# An antibody Fv against an IPExxxVDY family protein

The target was an IPExxxVDY family protein from a Crocinitomicaceae bacterium, possibly a single domain of it.

Target sequence: MKKDIHIPKVTNVAIAIVNEKEDWFAYLINNNNFSLENTLISSKGYGVIDSKPKKTTFFSHYLGTIDSMSYRKVELLNKDVFGLTNEFLLTFYVRDVIHDKKYIFLPESIISENSTKLPLMKRKGIMIK

Starting Fv sequence: VH: EVQLVESGGGLIQPGGSLRLSCAASGFTFSLAVMSWVRQAPGKGLEWVSVIFPNGFTDYADSVKGRFTISRDNSKNTLYLQMSSLRAEDTAVYYCARPRRSALAYWGQGTMVTVSS VL: DIQMTQSPFTLSASVGDRVTITCRASQSIYKNLNWYQQKPGKAPKLLIYAASKLESGVPSRFSGSESGTDFTLTISSLQPEDFATYYCQQSASLPFTFGQGTKVEIK

Backbone model:
């Protein structure tokens, strides 16, 4: 049998969209008792507006080491992207083992009704874990 | 067990091109983050470029647009394609691999000399 | 870009001395600070990662600490094999940046 590379399941690592005054920010939350190493998060928006495909610029953020039980501000989200699908692709290492996870915020899902209390932050936001 | 061996250095004139290779063994190369770091004679260390398994790359401003990092996972080899070389690119070039975000593994380096 | 200001550039010391090398980041890098040792003609060797954590196989006389954006490498009792150049490096954001180095010389 041909064998694929096994990539472990990611748990207790969340992406949250948080309102701060007039701006919205993406945060990465590490609710584990271990560090995330060589952390890379990429984002893109896509969808259909006026019957035409729309895409945003693909951005990548190197975050380095995210300590156990900590969080990190990632990027500003322009309100113009809230009508699109917003995808975040996360890669990090734990003891040299690669981990990947995709986080998808559906069109119009970034609304106050979807806010929840965030782990480790004394804040509310729209979270995918 | 981890081994990184650079090759492809040499003497080249300004404006020339050169490709460096780094042969890797002792780890799953296709899943590793890899970097190039250089050191001019008698000077300090300068990070040059990084490549992630997903294809993300980045470069120091001093080489952006002139250097291209790439990898061939079937050959366990990292590459640095250098173009439009300048005298200030003269350095020993190291292939490096991180552990815990720090560069834990280094090759012995290959010397690039850019001189008229 | 994050500037790493390392001091001193050169340090003369005797075997047995306590040696302290400092590195300052131009902005917060959390604990993403690494220390390397380099001897002439050799590749750098990782000593300290995550500001204060000792790499496997590195003698316990090496230690790292941080306060805000100031980072310190300490050699508690200098040995003959410790005469080398030392570099700090931030891995918090790209581009990665190194301090300019500290050469530790025999007095």
């Amino acid at each position: 049998m041909k064998k694929d590379i096994h990539i472990p399941k990611v748990t207790n690592v969340a992406i949250a969209i948080v309102n701060e005054k007039e701006d919205w920010f993406a945060y990465l939350i590490n609710n584990n008792n271990f560090s995330l190493e060589n952390t890379l998060i990429s984002s893109k928006g896509y969808g259909v507006i006026d019957s035409k495909p729309k895409k945003t610029t693909f951005f990548s953020h190197y975050l380095g080491t995210i300590d156990s039980m900590s969080y990190r501000k990632v990027e500003l989200l322009n309100k113009d992207v809230f009508g699109l699908t917003n995808e975040f692709l996360l890669t990090f290492y734990v003891r040299d083992v690669i981990h990947d996870k995709k986080y998808i915020f559906l069109p119009e899902s970034i609304i106050s009704e979807n806010s929840t209390k965030l782990p480790l932050m004394k804040r509310k936001g729209i979270m995918i874990k | 067990e981890v081994q990184l061996v650079e090759s492809g250095g040499g003497l080249i004139q300004p404006g020339g091109s050169l490709r460096l290779s780094c042969a890797a063994s002792g780890f799953t190369f296709s899943l590793a983050v890899m970097s190039w770091v250089r050191q001019a004679p008698g000077k300090g260390l300068e990070w040059v470029s990084v490549i992630f398994p997903n294809g993300f790359t980045d470069y120091a401003d001093s080489v952006k647009g002139r250097f291209t990092i790439s990898r061939d996972n079937s050959k366990n080899t990292l590459y640095l394609q250098m173009s439009s070389l300048r005298a200030e690119d003269t350095a020993v070039y190291y292939c490096a691999r991180p552990r815990r975000s720090a560069l834990a593994y280094w090759g012995q380096g290959t010397m690039v000399t850019v001189s008229s | 870009d994050i500037q790493m200001t390392q001091s001193p550039f050169t340090l003369s010391a005797s075997v047995g001395d306590r040696v302290t090398i400092t590195c300052r980041a131009s902005q917060s890098i959390y604990k993403n600070l690494n220390w390397y040792q380099q001897k002439p003609g050799k590749a750098p060797k990782l000593l300290i990662y995550a500001a204060s954590k000792l790499e496997s196989g590195v003698p316990s006389r090496f230690s790292g600490s941080e306060s805000g954006t100031d980072f310190t490498l300490t050699i508690s009792s200098l040995q003959p094999e410790d005469f080398a150049t030392y570099y700090c490096q931030q891995s918090a954001s790209l581009p990665f940046t190194f301090g300019q180095g500290t050469k530790v010389e025999i007095k």

The site combined strands and loops. The target's strands presented Leu40, Ser60, Tyr62, Leu63, Gly64, Thr91, Tyr93 and Ile98, a surface rich in aliphatic and aromatic side chains. Its loops added Ile5 and a polar set: Glu37, Asn38, Thr65, Asp67 and Asp96. Antibody residues are marked heavy or light throughout, and unmarked residues belong to the target. Numbering is sequential along each chain.

In the starting model, heavy CDR-H1 lay against Ile5, Tyr93 and Ile98, while CDR-H2 covered Leu40, Ser60, Tyr62 and Ile98. CDR-H3 faced the polar loops. From the light chain, CDR-L3 gathered around Tyr62, and CDR-L1 reached Thr65 and Arg72.

All structures and binding effects here come from prediction rather than measurement. Each trial was compared with its parent, the best design up to that point.

## Around Tyr62 and the polar loops

Trial 1 combined heavy F52S with light L94R, and relative to the parent, the pair was predicted to disfavor complex formation strongly. Heavy Phe52 in CDR-H2 had rested against Leu40 and Tyr62, and light Leu94 in CDR-L3 against that same tyrosine. The variant could not be placed reliably on the target. Trading nonpolar neighbors of Tyr62 for a small hydroxyl and a charge probably spoiled the packing, though this trial could not apportion the blame. The starting design remained the parent.

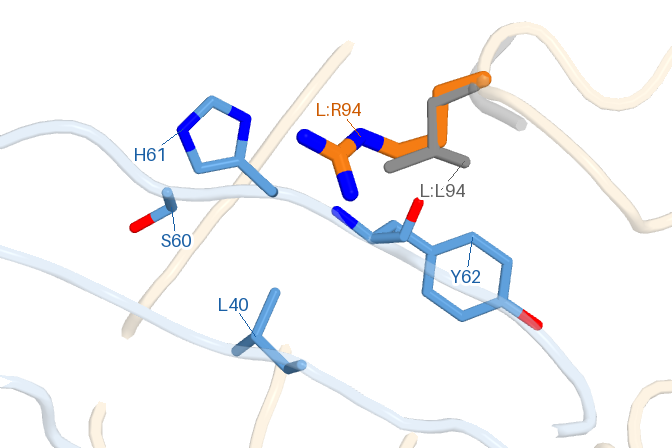
Light L94R, with the variant laid onto the parent's pose, showing the old side chain in gray, the new one in orange and target Leu40, Ser60, His61 and Tyr62 in blue. In every panel, a dashed line is a polar contact in that particular model; a bond that most other predictions lack is treated as absent in the text.

In trial 2, heavy S101K was expected to weaken the complex greatly. Heavy Ser101 in CDR-H3 had hydrogen-bonded to Glu37, Thr65 and the backbone of Asn38. With lysine there, no dependable binding mode emerged, and the mutation was dropped. A positive charge near Glu37 looks attractive, but lysine carries its donor at the end of a long chain and presumably could not satisfy the same closely spaced partners.

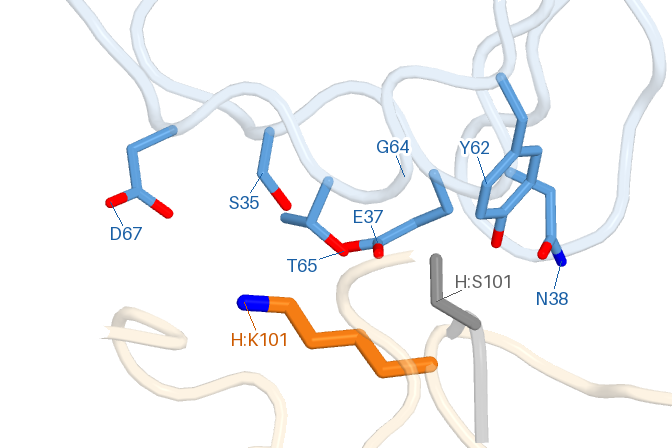
Heavy S101K among target Glu37, Asn38, Tyr62, Thr65 and Asp67.

## The flanks at Arg72 and Ile5

With light Y30R in trial 3, the predicted interaction was reinforced. Light Tyr30 in CDR-L1 had leaned on Arg72, and the new arginine put a like charge close to it. Elsewhere, heavy Phe52 picked up a contact with Asn38, while light Asn32 lost its hydrogen bond to the Thr65 backbone. These contacts did not readily explain the gain, since neighboring positive charges would ordinarily repel. Light Y30R was carried forward.

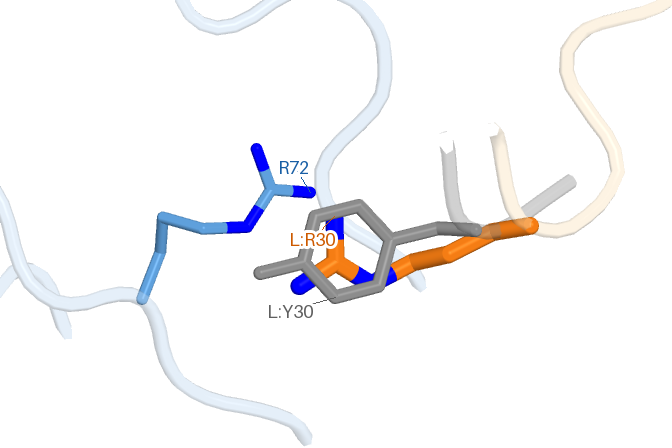
Light Y30R beside target Arg72.

The heavy L31M variant of trial 4 was computed to bind about as tightly as the parent. Heavy Leu31 in CDR-H1 touched Ile5 and Ile98, and its backbone hydrogen-bonded to Tyr93. Methionine kept the bond and the Ile98 contact but let go of Ile5. Another nonpolar side chain of similar size apparently served well enough, and with nothing gained, leucine stayed.

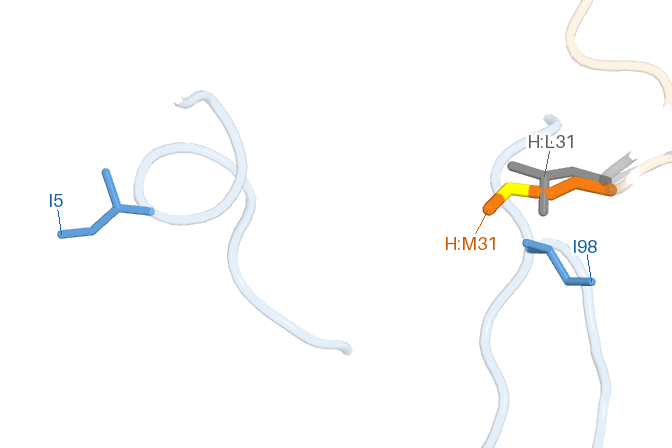
Heavy L31M with target Ile5 and Ile98.

## CDR-L3 and CDR-H3 along the Tyr62 strand

For light A92L in trial 5, the predicted binding outlook was strongly negative. Light Ala92 in CDR-L3 only grazed Tyr62, Leu63 and Gly64, and leucine did little more, merely brushing Arg72 as well. Light Arg30 gained a salt bridge to Asp67, but the backbone of light Ser91 lost its hydrogen bond to Tyr62. The extra bulk may have displaced the loop without finding useful packing of its own. Alanine was retained.

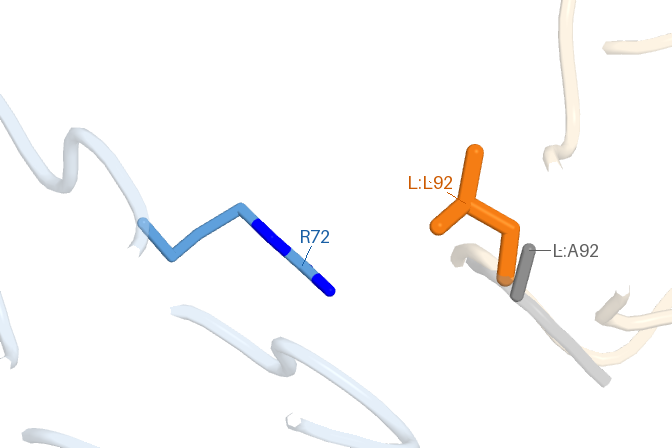
Light A92L near target Arg72.

When heavy V33I/S101Q was applied in trial 6, binding was predicted to strengthen. In CDR-H1, heavy Ile33 kept the valine's contact with Tyr93 and also reached Asn38, which heavy Phe52 no longer touched. Heavy Gln101 preserved the serine's hydrogen bond to the Asn38 backbone, but exchanged those to Glu37 and Thr65 for bonds to the Asn38 side chain and Tyr62. It also lay along Glu37, Asn38, Gly64 and Thr65.

Isoleucine adds a little nonpolar reach, and glutamine's neutral amide can both donate and accept hydrogen bonds, whereas lysine's charged tip only donates. Either mutation could have helped, and neither was tested alone. Both joined light Y30R in the parent.

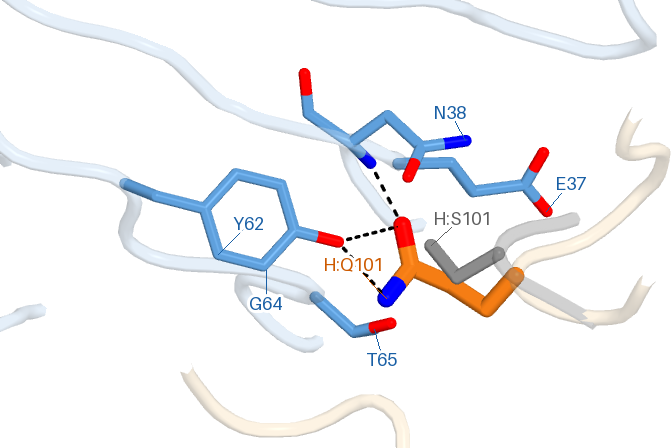
Heavy S101Q with target Glu37, Asn38, Tyr62, Gly64 and Thr65.

Relative to this parent, light S93A in trial 7 seemed to leave modelled complex formation essentially unaffected. Serine and alanine at this CDR-L3 position both made only glancing contact with Tyr62, so the hydroxyl probably contributed little to the interface. The parent kept its serine.

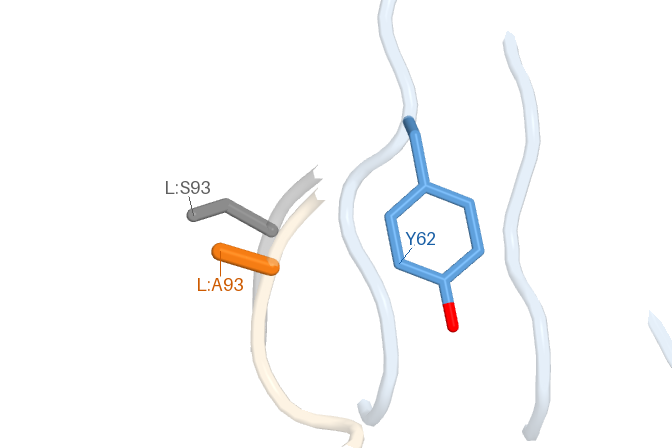
Light S93A next to target Tyr62.

## CDR-H2 over the strands

In trial 8, heavy F52S on its own was expected to weaken the complex severely. Where phenylalanine had covered Leu40 and Tyr62, serine scarcely reached Leu40. The effect spread to CDR-H3: heavy Gln101 lost its packing against Asn38 and its hydrogen bonds to Tyr62 and the Asn38 backbone. A new salt bridge from heavy Arg99 to Asp96 did not make up the difference. The ring probably both buried nonpolar surface and helped seat the neighboring loop, and it stayed in the parent.

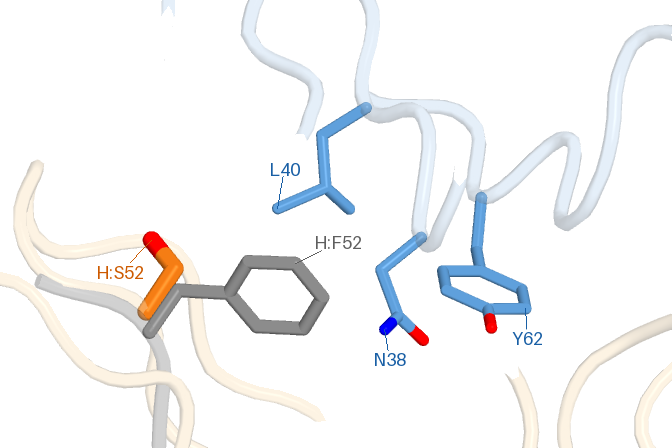
Heavy F52S facing target Asn38, Leu40 and Tyr62.

Heavy P53I, in trial 9, undermined the predicted interaction and was not kept. Proline and isoleucine both sat against Ile98, so the contacts offered no explanation. One possibility is that proline's constrained backbone suited this part of CDR-H2 better than a beta-branched residue did.

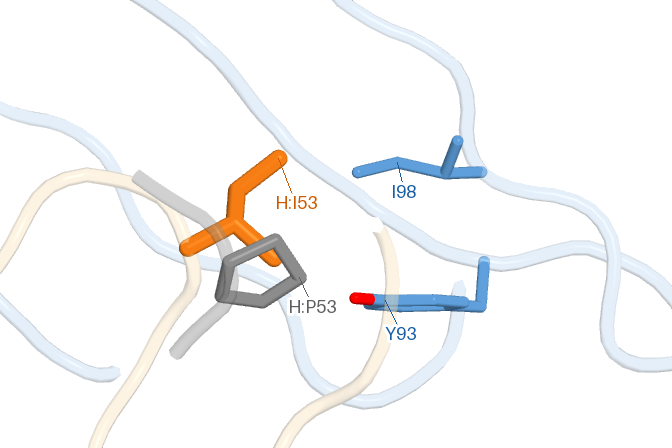
Heavy P53I with target Tyr93 and Ile98.

The trial 10 variant, heavy F52L with light L94F, was computed to bind far less tightly than the parent. Both original residues had pressed against Tyr62, and the mutations in effect moved an aromatic ring from the heavy chain to the light. No trustworthy arrangement of the complex resulted, and the pair was discarded. Both positions remained nonpolar, which suggested that shape mattered here as well as hydrophobicity.

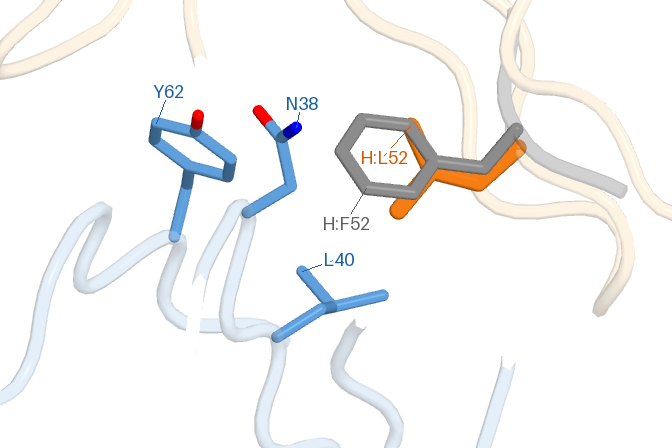
Heavy F52L near target Asn38, Leu40 and Tyr62.

The computed binding outlook for heavy F56L in trial 11 was sharply negative. Leucine still met Leu40 and Ser60, as heavy Phe56 had, and the only contact lost was between heavy Gln101 and Gly64. That was little to account for so large a drop. A broad, flat ring may have covered the strands more completely than a branched chain touching the same residues. Phenylalanine was retained.

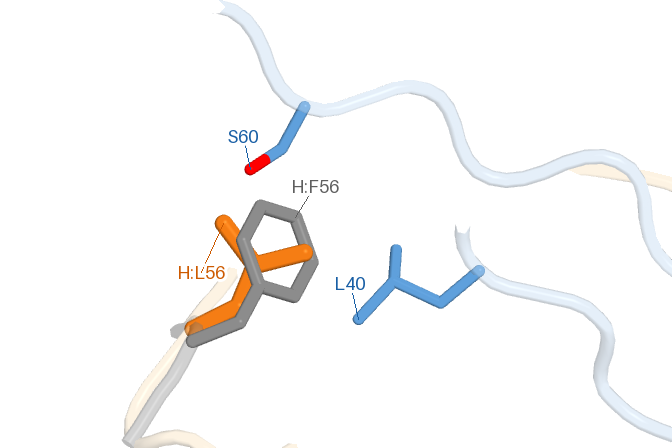
Heavy F56L over target Leu40 and Ser60.

## The patch around Ile5 and Ile98

When heavy S30Q was introduced in trial 12, binding was predicted to persist about unchanged. Heavy Ser30 in CDR-H1 had only skimmed Ile5, whereas glutamine settled against both Lys2 and Ile5. Added contact near the target's N terminus may have been worth no more than the cost of ordering a flexible side chain. The mutation was not adopted.

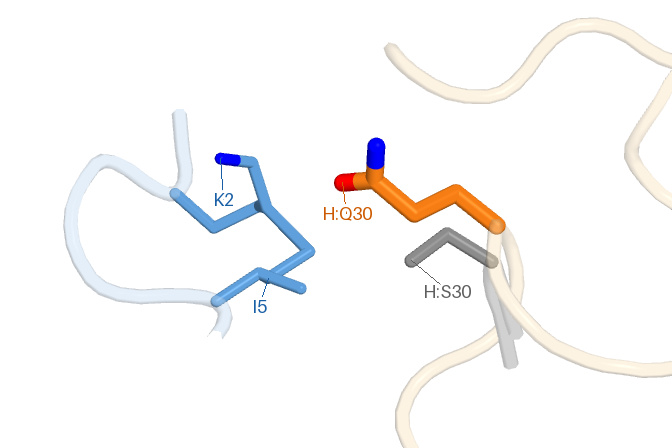
Heavy S30Q beside target Lys2 and Ile5.

Trial 13 paired heavy P53Y with light A92G, and relative to the parent, predicted complex formation was much the same. Heavy Tyr53 kept the proline's contact with Ile98, extended to Thr91 and hydrogen-bonded to Asp100. Light Gly92 still brushed Tyr62 but gave up the alanine's faint contacts with Leu63 and Gly64. There was evidently room for a large residue at heavy position 53. The mutations might each have been neutral or might have cancelled out, and neither was carried forward.

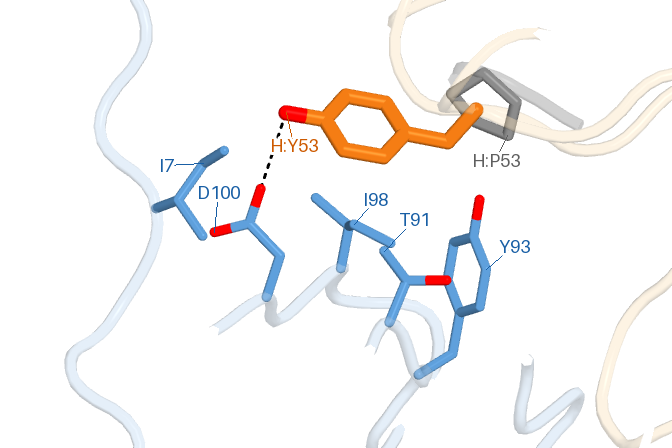
Heavy P53Y among target Ile7, Thr91, Tyr93, Ile98 and Asp100.

In trial 14, heavy P53D with light L94Y was expected to weaken the complex markedly. Heavy Pro53 had rested on Ile98 and light Leu94 on Tyr62, but the variant's placement was too uncertain to assign new contacts. Aspartate would bring a negative charge close to nonpolar Ile98 and acidic Asp100, while tyrosine might crowd Tyr62. Either could have been responsible, and the parent stood.

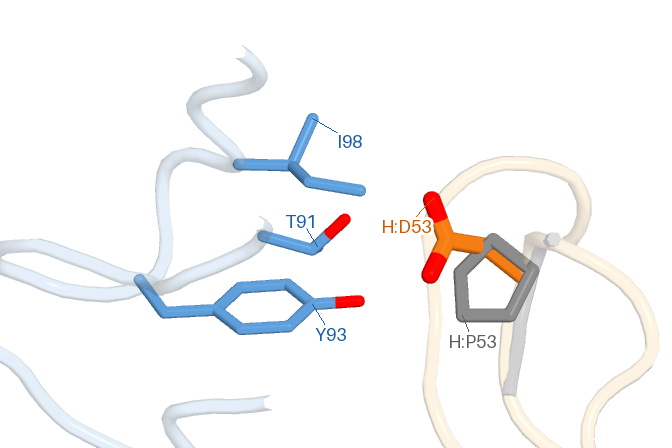
Heavy P53D, with the variant laid onto the parent's pose, near target Thr91, Tyr93 and Ile98.

## The heavy chain around Asn38

With heavy F52L alone in trial 15, the predicted interaction was badly undermined. In place of the parent's packing against Leu40 and Tyr62, there was no convincing model of the complex. This mutation was thus sufficient for a loss like that of trial 10, leaving the effect of light L94F unknown. Since serine had also fared poorly, heavy position 52 appeared to need the size or flat face of phenylalanine, which was kept.

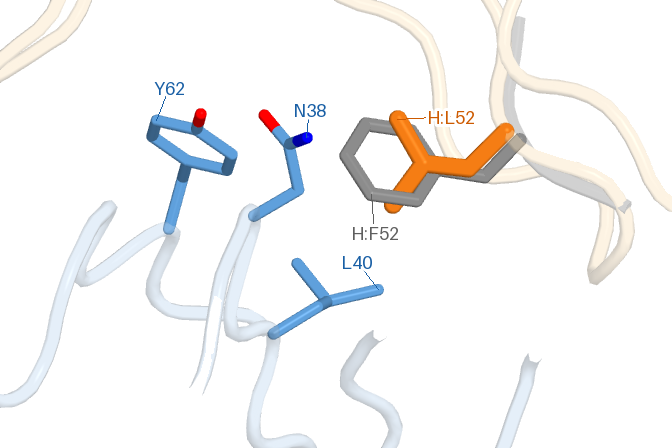
Heavy F52L with target Asn38, Leu40 and Tyr62.

The heavy R100G variant of trial 16 was computed to bind more tightly than the parent. Heavy Arg100 in CDR-H3 had lain against Glu37 without forming a salt bridge, despite their opposite charges. Glycine gave up that contact and hydrogen-bonded to Asn38 through its backbone. Shedding a long side chain and gaining backbone freedom may have let the loop fit the target more closely. This variant became the parent.

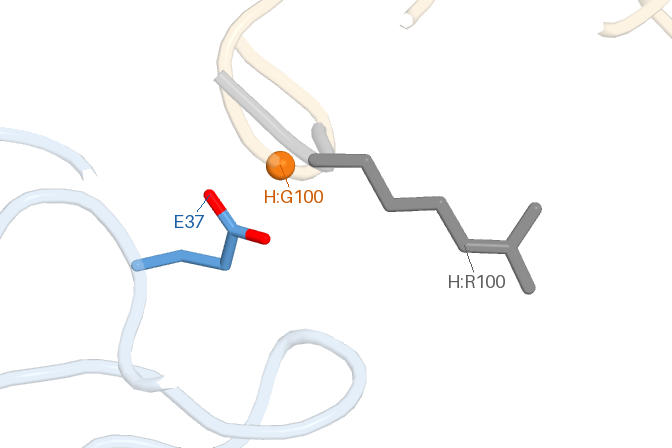
Heavy R100G beside target Glu37.

For heavy L31D/Q101N in trial 17, the predicted binding outlook was strongly negative. Heavy Asp31 retained the backbone hydrogen bond to Tyr93 and the contact with Ile98 but lost Ile5. Methionine had done the same harmlessly, so any penalty here more likely came from placing a charge on a nonpolar patch.

Heavy Asn101, a methylene shorter than glutamine, still bonded to the Asn38 backbone. It lost the bond to Tyr62 and the packing against Asn38 and Gly64, and hydrogen-bonded to Glu37 and Thr65 instead. Asp96 gained a hydrogen bond from the backbone of heavy Gly100 but lost a salt bridge that heavy Arg97 made in the parent. The effects of the two mutations could not be separated, and both were dropped.

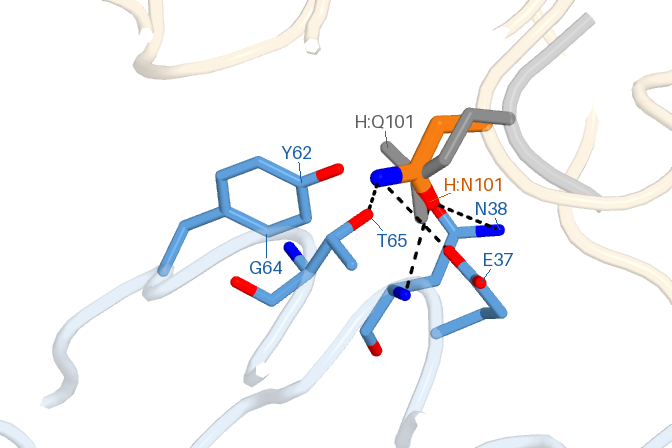
Heavy Q101N with target Glu37, Asn38, Tyr62, Gly64 and Thr65.

## The whole interface

The best design came from trial 16 and carried heavy V33I/R100G/S101Q and light Y30R. It was predicted to bind far better than the starting Fv, with a confidently modelled interface.

Final Fv sequence: VH: EVQLVESGGGLIQPGGSLRLSCAASGFTFSLAIMSWVRQAPGKGLEWVSVIFPNGFTDYADSVKGRFTISRDNSKNTLYLQMSSLRAEDTAVYYCARPRGQALAYWGQGTMVTVSS VL: DIQMTQSPFTLSASVGDRVTITCRASQSIRKNLNWYQQKPGKAPKLLIYAASKLESGVPSRFSGSESGTDFTLTISSLQPEDFATYYCQQSASLPFTFGQGTKVEIK

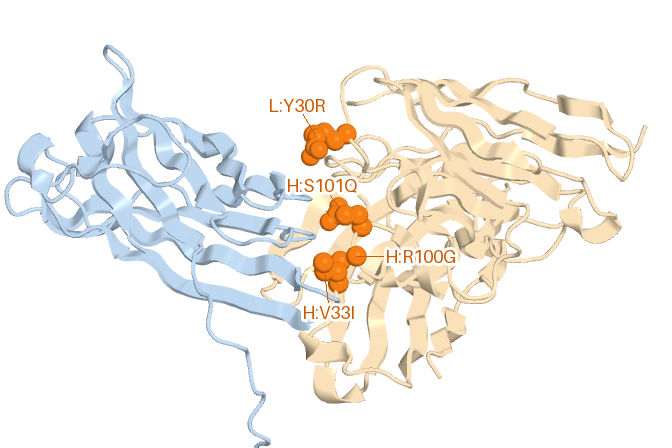
The whole final complex, with the target in pale blue, the Fv in pale orange and the side chains that differ from the start as orange spheres.

The predictions favored aromatic cover for the target's strands, with heavy Phe52 on Leu40 and Tyr62 and heavy Phe56 on Leu40 and Ser60. Light Leu94 and light Phe96 completed the nonpolar surroundings of Tyr62, although neither was tested alone. Around Tyr93 and Ile98, the favored residues were also nonpolar: leucine or methionine at heavy position 31, with heavy Ile33 and heavy Pro53.

At the polar loops, the predictions favored close hydrogen bonding to Asn38, from the backbone of heavy Gly100 and from the neutral heavy Gln101, which also reached Tyr62. The glutamine's benefit was seen only together with heavy Ile33. In the final model, heavy Arg97 formed a salt bridge with Asp96 and light Arg30 with Asp67, though the latter was absent when that arginine was first introduced.

The predictions argued against smaller side chains at heavy positions 52 and 56, isoleucine at heavy 53, lysine at heavy 101 and the bulk of leucine at light 92. Charges at heavy 31, heavy 53 and light 94 were also suspect, though each appeared only alongside another mutation. Overall, they favored keeping the aromatic packing intact and fitting CDR-H3 closely against Asn38.